Talking through a minibinder for a DUF971 domain-containing protein, one step at a time

The target is a DUF971 domain-containing protein from Xanthobacter, and the sequence used here may be one domain of it.

Target sequence: MVFKTIPAPEGETVKATVVFQHDAARRVEIVWLDEARRRRPAQISVSSKGPWRTPEGLAVGSRLQAVEAANGKPFLLYGFGWDYGGTTIGWEDGKLQHRPCRLLLRFQPREGAYPEELEGERELRSDLEAMRTADPEVYEMILMWD

Starting binder sequence: DRRRREREERIRELEAKRRAGTLSQEEKQELADLYMERGEEAPTPEARRRAYERFVIALAQVAGDPLIPER

A model of the two together, with the target as the first chain:
């Protein structure tokens, strides 16, 4: 594993430990709260389809409707087409809220086009009809500690 | 060697605490560190992969939300 600079949103960069750098399926990125000692994870993320699952069985490639089912109720996410596009905002006190860390999922459309109402920096519900029809997939899964 | 034996003994102690649900946050971090050290000193690529998988799992447990590799 290696400690190196990786891309971050808004054109920024961050230092992270990359485990399994050359195994796309197992590759994991770790951002540290204590960067100098590489201790106390701030984030652990995966962004490729592979073996990693949450206890609920969620992974990269999970569909929005399956994520909603695991939450037990609708949740909030950003519209698509920008740096934080498709990112979960909150679980609305659903099952995925009740955990020691925050679970962030980033969704992407499965097809090249999507309705304009799903675009942009706006808060959308997972049960919005256009969103359910699109049924986007998770492309990144992040365990996050505040 | 003595350091390796001590590391493996400490891992066994911490793993027993994990099964009992009595790991402190410091002990969870220590277990992750020991798995990383095992991986860095592993004699084979397979042993290194297994140690690093356990490192990731243990590190996720520092925050209380495990990652589970597919079998």
């Amino acid at each position: 594993m290696v400690f190196k600079t990786i891309p971050a949103p808004e054109g920024e960069t961050v230092k992270a430990t990359v485990v399994f750098q050359h195994d796309a399926a197992r590759r994991v990125e770790i951002v540290w709260l204590d960067e100098a000692r590489r201790r106390r994870p701030a984030q652990i993320s995966v962004s490729s389809k592979g073996p990693w699952r949450t206890p609920e069985g969620l992974a990269v490639g999970s569909r929005l409707q399956a994520v909603e089912a695991a939450n037990g109720k609708p949740f909030l996410l950003y519209g698509f087409g920008w740096d934080y596009g498709g990112t979960t905002i909150g679980w609305e006190d659903g099952k995925l809220q009740h955990r020691p860390c925050r679970l962030l999922l980033r969704f992407q459309p499965r097809e090249g086009a999507y309705p304009e109402e799903l675009e942009g920096e706006r808060e959308l519900r997972s049960d919005l009809e256009a969103m359910r029809t699109a049924d986007p997939e998770v492309y990144e899964m992040i365990l996050m500690w505040d | 060697d003595r350091r390796r034996r001590e590391r493996e003994e400490r891992i066994r102690e911490l793993e027993a605490k994990r099964r009992a649900g009595t790991l402190s946050q410091e002990e969870k971090q220590e277990l992750a560190d020991l798995y990383m050290e095992r991986g860095e000193e592993a004699p084979t690529p397979e042993a290194r992969r297994r140690a690093y998988e356990r490192f990731v799992i243990a590190l996720a447990q520092v925050a209380g939300d495990p990652l589970i590799p597919e079998r």

No binding experiment stands behind anything said here: the structures and the effects of every change are computed predictions.

The first step makes two replacements in the binder, Gln29→Glu/Pro69→Ala, the first in helix 2 and the second in the loop near the C-terminus. The double variant's grip on the target is predicted to be tighter than before. In the starting design, Gln29 lies against the target's Arg39 and hydrogen-bonds to the backbone of Arg40. Glu29 gives up that hydrogen bond and forms a salt bridge with Arg39 instead. Residue 69 touches the target's Trp52 both as proline and as alanine. A negative charge facing arginine probably helps, but the two replacements are not separated, so neither can claim the gain. Both are kept, and this design becomes the reference.

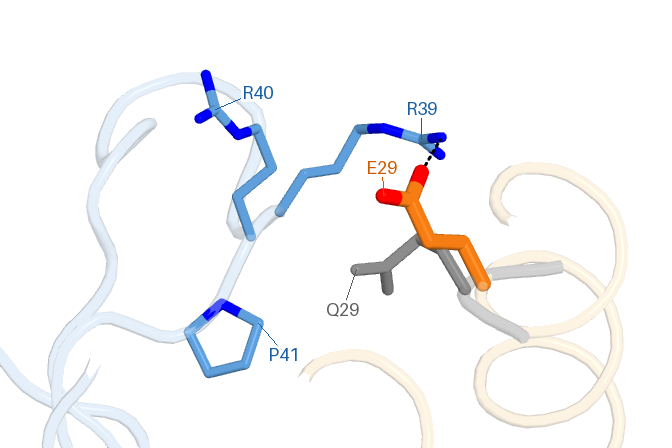
Close-up of Gln29→Glu, with the old side chain in gray, the new one in orange, and the target's Arg39, Arg40 and Pro41 in blue. Throughout, dashed lines are the polar contacts of just the one model drawn; the text counts only contacts that most of the models share.

Next comes Val56→Ile, in the middle of helix 3. If the binder is edited this way, it is predicted to bind the target just as strongly. Val56 sits against the target's Val19, Val28 and Trp52, a greasy patch. Isoleucine keeps all three contacts and adds Phe20. The extra carbon suits the surroundings, yet it seems to bring little by itself. The reference stays as it was, with valine at 56.

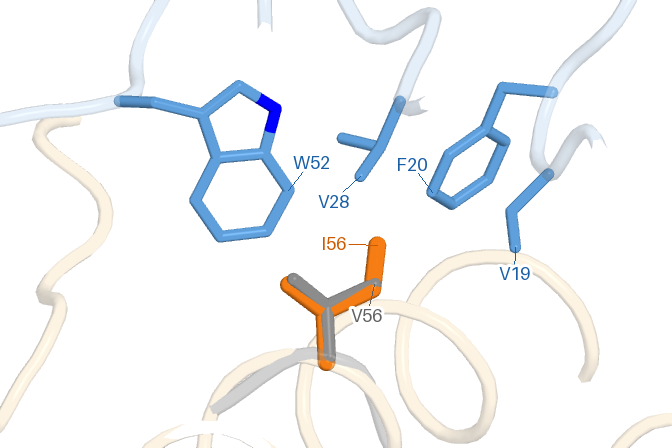
Close-up of Val56→Ile beside the target's Val19, Phe20, Val28 and Trp52.

The same replacement now returns with a partner in the C-terminal loop: Val56→Ile/Ala69→Leu. Should the pair be adopted, the target is predicted to be held more tightly. Ile56 makes the same contacts as in the previous step. Ala69 touches only the target's Trp52, while Leu69 reaches both Trp52 and Pro51. Since Ile56 alone changes little, the gain probably depends on Leu69, whose larger nonpolar side chain covers more of the surface. Leucine is not tried here without isoleucine, so a joint effect remains possible. Both replacements are carried forward into the new reference.

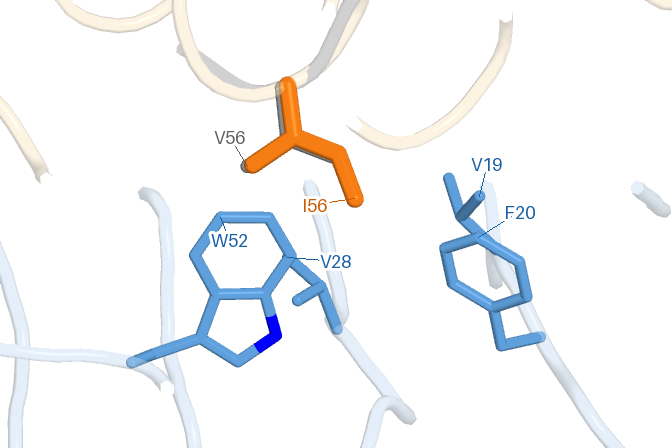
Close-up of Val56→Ile, from the paired variant, beside the target's Val19, Phe20, Val28 and Trp52.

The next step puts in two prolines, Leu59→Pro/Glu70→Pro, one in helix 3 and one in the C-terminal loop. Carrying them, the binder is predicted to attach to the target far less firmly. In the reference, Leu59 fills a nonpolar spot formed by the target's Ile30, Trp32, Pro41 and Ile44. Glu70 pairs with Arg53 and shares a backbone hydrogen bond with Pro51. The variant's placement on the target is too uncertain to read new contacts from it. Proline tends to break helices, so the one at 59 is a likely culprit, though the pair is never split. The reference is unchanged.

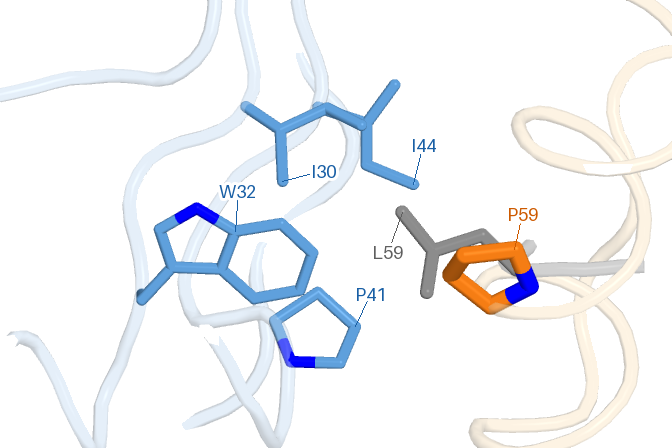
Close-up of Leu59→Pro beside the target's Ile30, Trp32, Pro41 and Ile44.

Tyr52→Glu changes an aromatic residue in helix 3 to an acidic one. The replacement is predicted to render the binder less potent than the reference. Tyr52 rests on the target's Met1, Val19 and Phe20. Glu52 still touches all three, and its side chain gains a hydrogen bond to the backbone of Met1. That bond evidently does not compensate in the prediction, perhaps because a charged side chain is a poor substitute for an aromatic ring among nonpolar neighbors. Tyrosine stays.

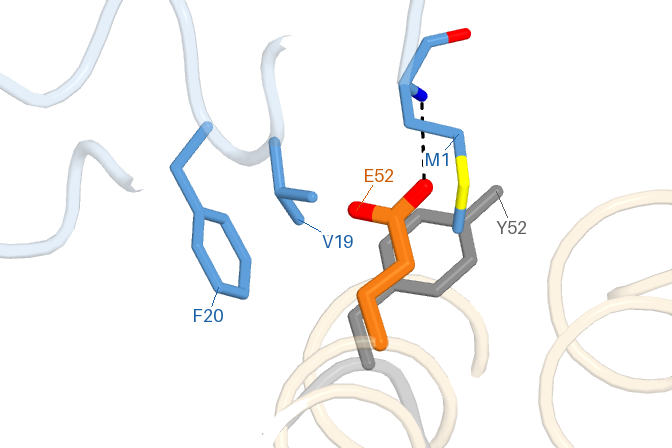
Close-up of Tyr52→Glu beside the target's Met1, Val19 and Phe20.

Now two replacements that remove charge: Arg49→His in helix 3 and Glu70→Ala in the C-terminal loop. This variant's grip on the target is predicted to be looser than before. Arg49 lies along the target's Phe20 and close to Arg26, a like charge. His49 keeps only the Phe20 contact. Ala70 keeps its backbone hydrogen bond with Pro51 and still touches Arg53, but the salt bridge to Arg53 is gone. Either loss might contribute, and this step cannot divide the blame. Neither replacement is kept.

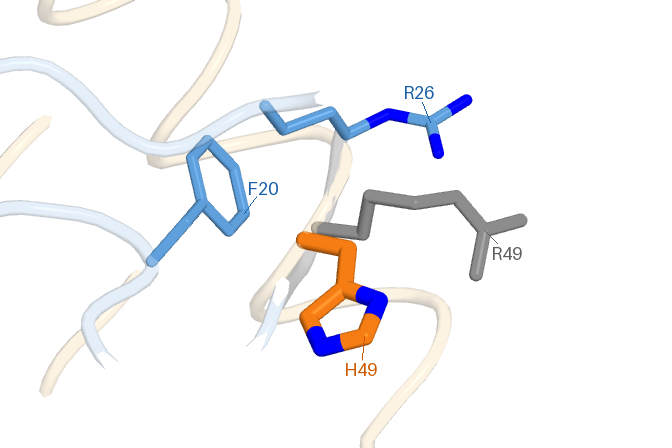
Close-up of Arg49→His beside the target's Phe20 and Arg26.

Two helix 3 positions change next, Glu53→Arg/Ala63→Leu. If the binder is edited this way, it is predicted to bind the target far less strongly. Glu53 touches the target's Phe20 and Trp52 and forms a salt bridge with Arg26. Arg53 is left with only faint contact to those two residues and no salt bridge. Leu63, meanwhile, gains contacts with Pro41 and Ile44 while keeping those to Trp145. More contact at 63 therefore does not rescue the pair. Placing a positive charge near Arg26 is a plausible reason, although the two effects remain tangled. The reference stands.

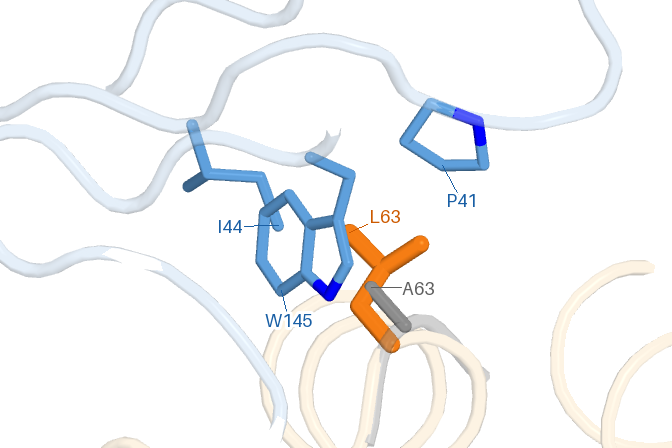
Close-up of Ala63→Leu beside the target's Pro41, Ile44 and Trp145.

Pro66→Glu is a single replacement in the loop after helix 3. Should it be adopted, the target is predicted to be held more tightly. Pro66 touches the target's Pro55, and so does Glu66. No other contact changes, so the interface offers no explanation for the improvement. Glu66 is carried forward, and the reference is updated.

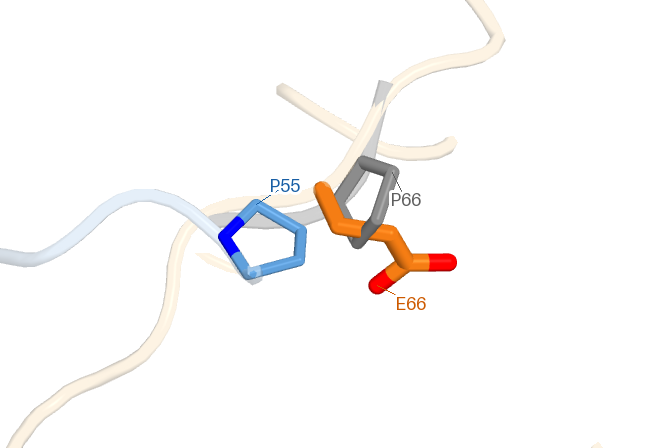
Close-up of Pro66→Glu beside the target's Pro55.

Attention returns to the C-terminal loop with Glu70→Trp. Carrying it, the binder is predicted to attach to the target far less firmly. Trp70 keeps the backbone hydrogen bond with Pro51 and the contact with Arg53, but loses the salt bridge to Arg53. Nearby, the binder's Ile68 loses its contact with Pro55. The large ring system may simply be awkward to fit here. Glutamate remains at 70.

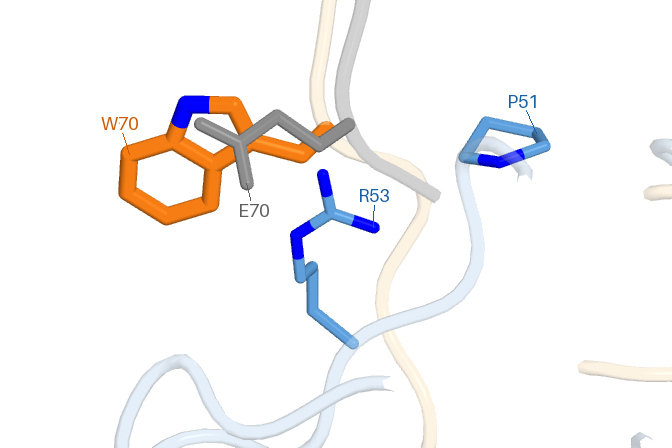
Close-up of Glu70→Trp beside the target's Pro51 and Arg53.

Asp65→Leu swaps a charged loop residue for a nonpolar one. The replacement is predicted to leave the binder far less potent against the target than the reference. Asp65 forms a salt bridge with the target's Arg99 and touches Cys101. Leu65 keeps Cys101 and adds His98 and Leu143, but it cannot pair with Arg99. Losing that charge partner probably outweighs the added nonpolar contact. Aspartate stays.

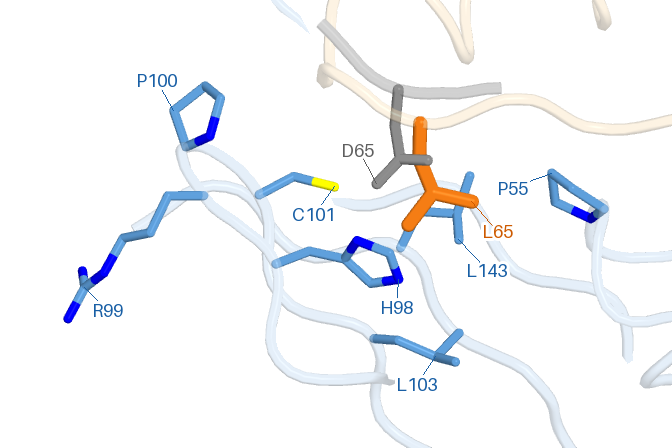
Close-up of Asp65→Leu beside the target's Pro55, His98, Arg99, Pro100, Cys101, Leu103 and Leu143.

Ile56→Phe tries an aromatic ring in the middle of helix 3. The variant's grip on the target is predicted to be far looser than before. Ile56 nestles against the target's Val19, Phe20, Val28 and Trp52. With phenylalanine the modelled placement is not trustworthy, so there are no new contacts to compare. Valine and isoleucine both do well at this position, which suggests that the ring is too bulky for it. The reference keeps Ile56.

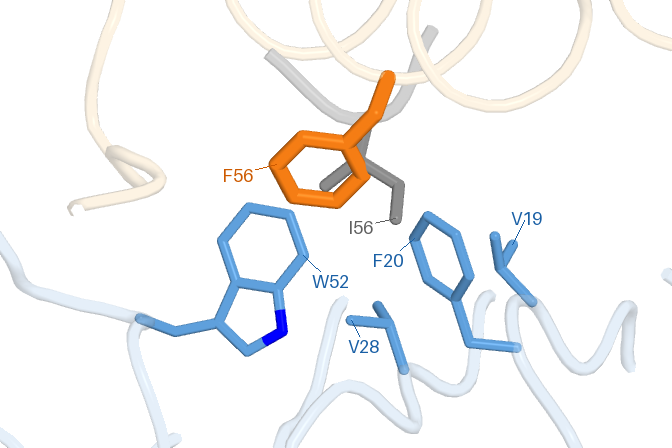
Close-up of Ile56→Phe beside the target's Val19, Phe20, Val28 and Trp52.

Position 70 comes up again, this time as Glu70→Ile. If the binder is edited this way, it is predicted to bind the target just as strongly. Ile70 loses the salt bridge to the target's Arg53 but keeps the backbone hydrogen bond with Pro51, still touches Arg53, and adds side-chain contact with Pro51. That nonpolar contact may offset the lost charge pair. With no gain to bank, glutamate is retained.

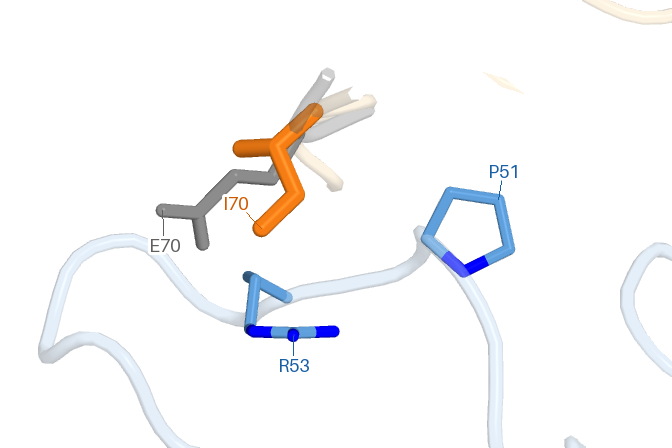
Close-up of Glu70→Ile beside the target's Pro51 and Arg53.

Gly64→Leu fills in a glycine just after helix 3. Should it be adopted, the target is predicted to be held far more weakly. Gly64 only grazes the target's Pro100, whereas Leu64 presses against it. The binder's Ile68 loses its contact with Pro55. The added contact clearly does not pay, perhaps because this tight spot has no room for a side chain. Glycine stays.

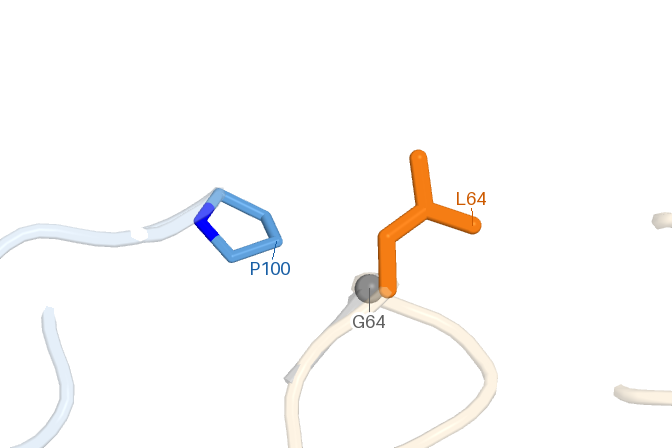
Close-up of Gly64→Leu beside the target's Pro100.

Ala63→Gly goes the other way, removing a side chain at the end of helix 3. Carrying it, the binder is predicted to attach to the target more firmly. Ala63 touches the target's Trp145 and hydrogen-bonds to it through its backbone. Gly63 gives up the side-chain contact and keeps the hydrogen bond. Elsewhere, Glu29 adds a salt bridge with Arg40, and Phe55 gains contact with Trp32. A smaller residue may let the binder settle more closely, though that is only an inference. Gly63 joins the reference.

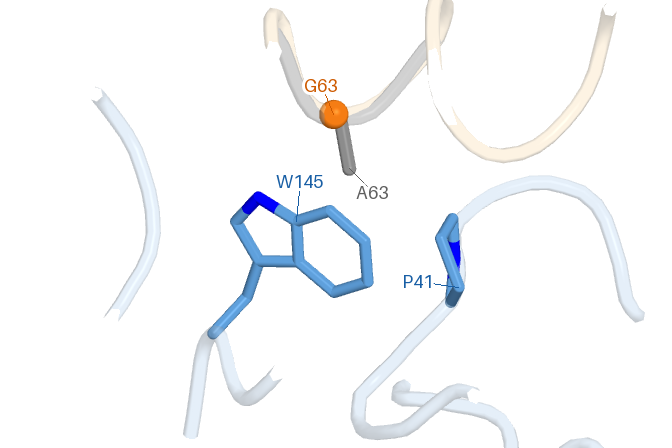
Close-up of Ala63→Gly beside the target's Pro41 and Trp145.

Two neighbors in helix 3 change together next, Ile56→Arg/Ile57→Val. The pair is predicted to render the binder far less potent against the target than the reference. Ile56 has its nonpolar setting of Val19, Phe20, Val28 and Trp52, and Ile57 also touches Trp52. The variant's modelled placement is again too uncertain for its contacts to be read. A charged arginine among nonpolar residues is the likelier problem, since valine is a mild change, but the two are not tested apart. Both isoleucines stay.

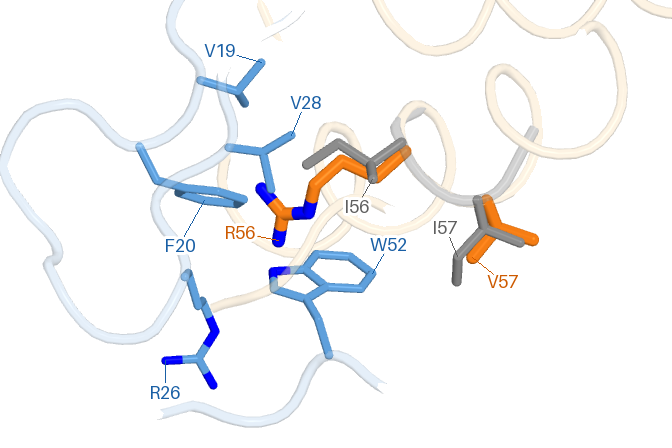
Ile56→Arg/Ile57→Val, with the variant laid onto the earlier design's pose, beside the target's Val19, Phe20, Arg26, Val28 and Trp52.

The next pair is Met36→Ile/Leu69→Trp, in helix 2 and the C-terminal loop. This variant's grip on the target is predicted to be looser than before. Ile36 touches the target's Met1 just as Met36 does. Trp69 keeps Pro51 and Trp52 and adds Arg26. However, Glu29 loses its contact with Arg39 and its salt bridge with Arg40. Those losses may matter more than the gain at 69, but neither replacement can be singled out. The reference holds.

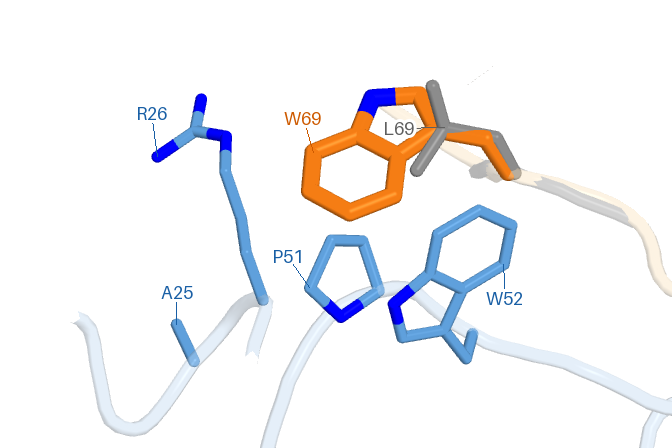
Close-up of Leu69→Trp beside the target's Ala25, Arg26, Pro51 and Trp52.

Asp33→Glu lengthens an acidic side chain in helix 2. If the binder is edited this way, it is predicted to bind the target just as strongly. Asp33 lies against the target's Arg39 and forms a salt bridge with it. Glu33 keeps the salt bridge and loses the closer packing. Retaining the negative charge probably accounts for the similar result. Aspartate remains in the reference.

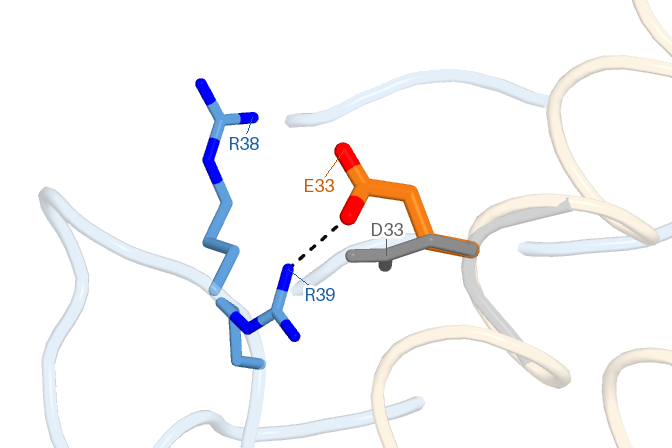
Close-up of Asp33→Glu beside the target's Arg38 and Arg39.

Here helix 3 takes two replacements, Glu53→Arg/Phe55→Met. Should they be adopted, the target is predicted to be held far more weakly. Arg53 still touches the target's Trp52 but loses Phe20 and the salt bridge with Arg26. Met55 keeps Met1 and Val19 but loses Ile30 and Trp32, which Phe55 reaches. A positive charge facing Arg26 is again a plausible cause, with the lost aromatic ring a possible second. The reference is unchanged, and the steps end here.

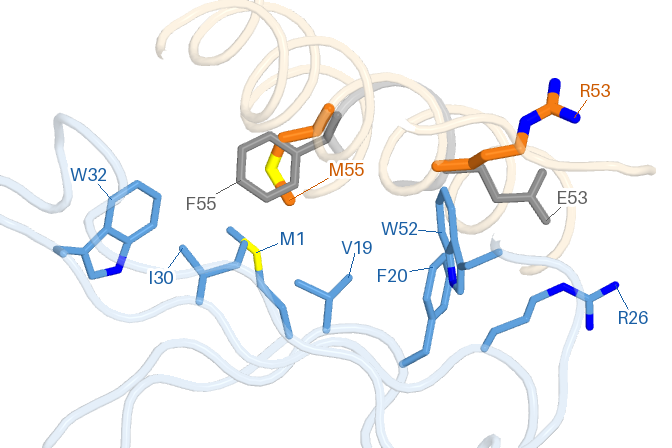
Close-up of Phe55→Met and Glu53→Arg beside the target's Met1, Val19, Phe20, Arg26, Ile30, Trp32 and Trp52.

The best design is therefore the one reached with Ala63→Gly. It differs from the start by Gln29→Glu, Val56→Ile, Ala63→Gly, Pro66→Glu and Pro69→Leu, and it is predicted to bind far more strongly than the starting design.

Best binder sequence: DRRRREREERIRELEAKRRAGTLSQEEKEELADLYMERGEEAPTPEARRRAYERFIIALAQVGGDELILER

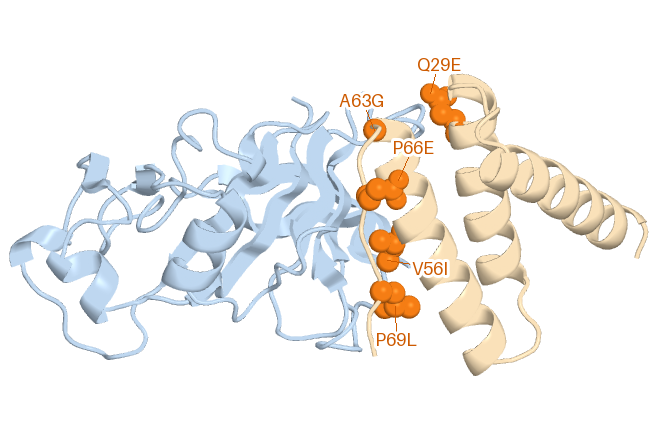
The whole final complex, with the target in pale blue, the binder in pale orange, and the side chains that differ from the start as orange spheres.

So what does this target want from a binder? The predictions favor a nonpolar ridge along helix 3, set against the target's strands. Position 56 wants valine or isoleucine. Phenylalanine is predicted to be far worse there, and so is arginine, though it was tried only alongside another change. Position 52 prefers tyrosine to glutamate. Leu59 and Phe55 fill nonpolar spots, and the changes tried there fared badly, but only in pairs.

Around that ridge, the predictions favor acidic side chains facing the target's arginines: Glu29 toward Arg39 and Arg40, Asp33 toward Arg39, Glu53 toward Arg26, and Asp65 toward Arg99. At 33, aspartate and glutamate do equally well. At 65, leucine is a poor trade for the charge. Arginine at 53 appears in two much weaker pairs, so it is best avoided, even if its own share is unproven.

Where helix 3 meets the loop, small is better. Glycine is favored at 63 over alanine, and leucine at 64 costs a great deal. In the C-terminal loop, leucine at 69 suits Pro51 and Trp52, though its benefit was seen only together with Ile56. Position 70 accepts glutamate or isoleucine but not tryptophan. Glutamate at 66 is favored over proline for reasons the contacts do not reveal.

The broader lesson is that added contact is not enough. Leu64, Leu65 and Trp69 all touch more of the target, and every variant carrying one of them is predicted to bind less well.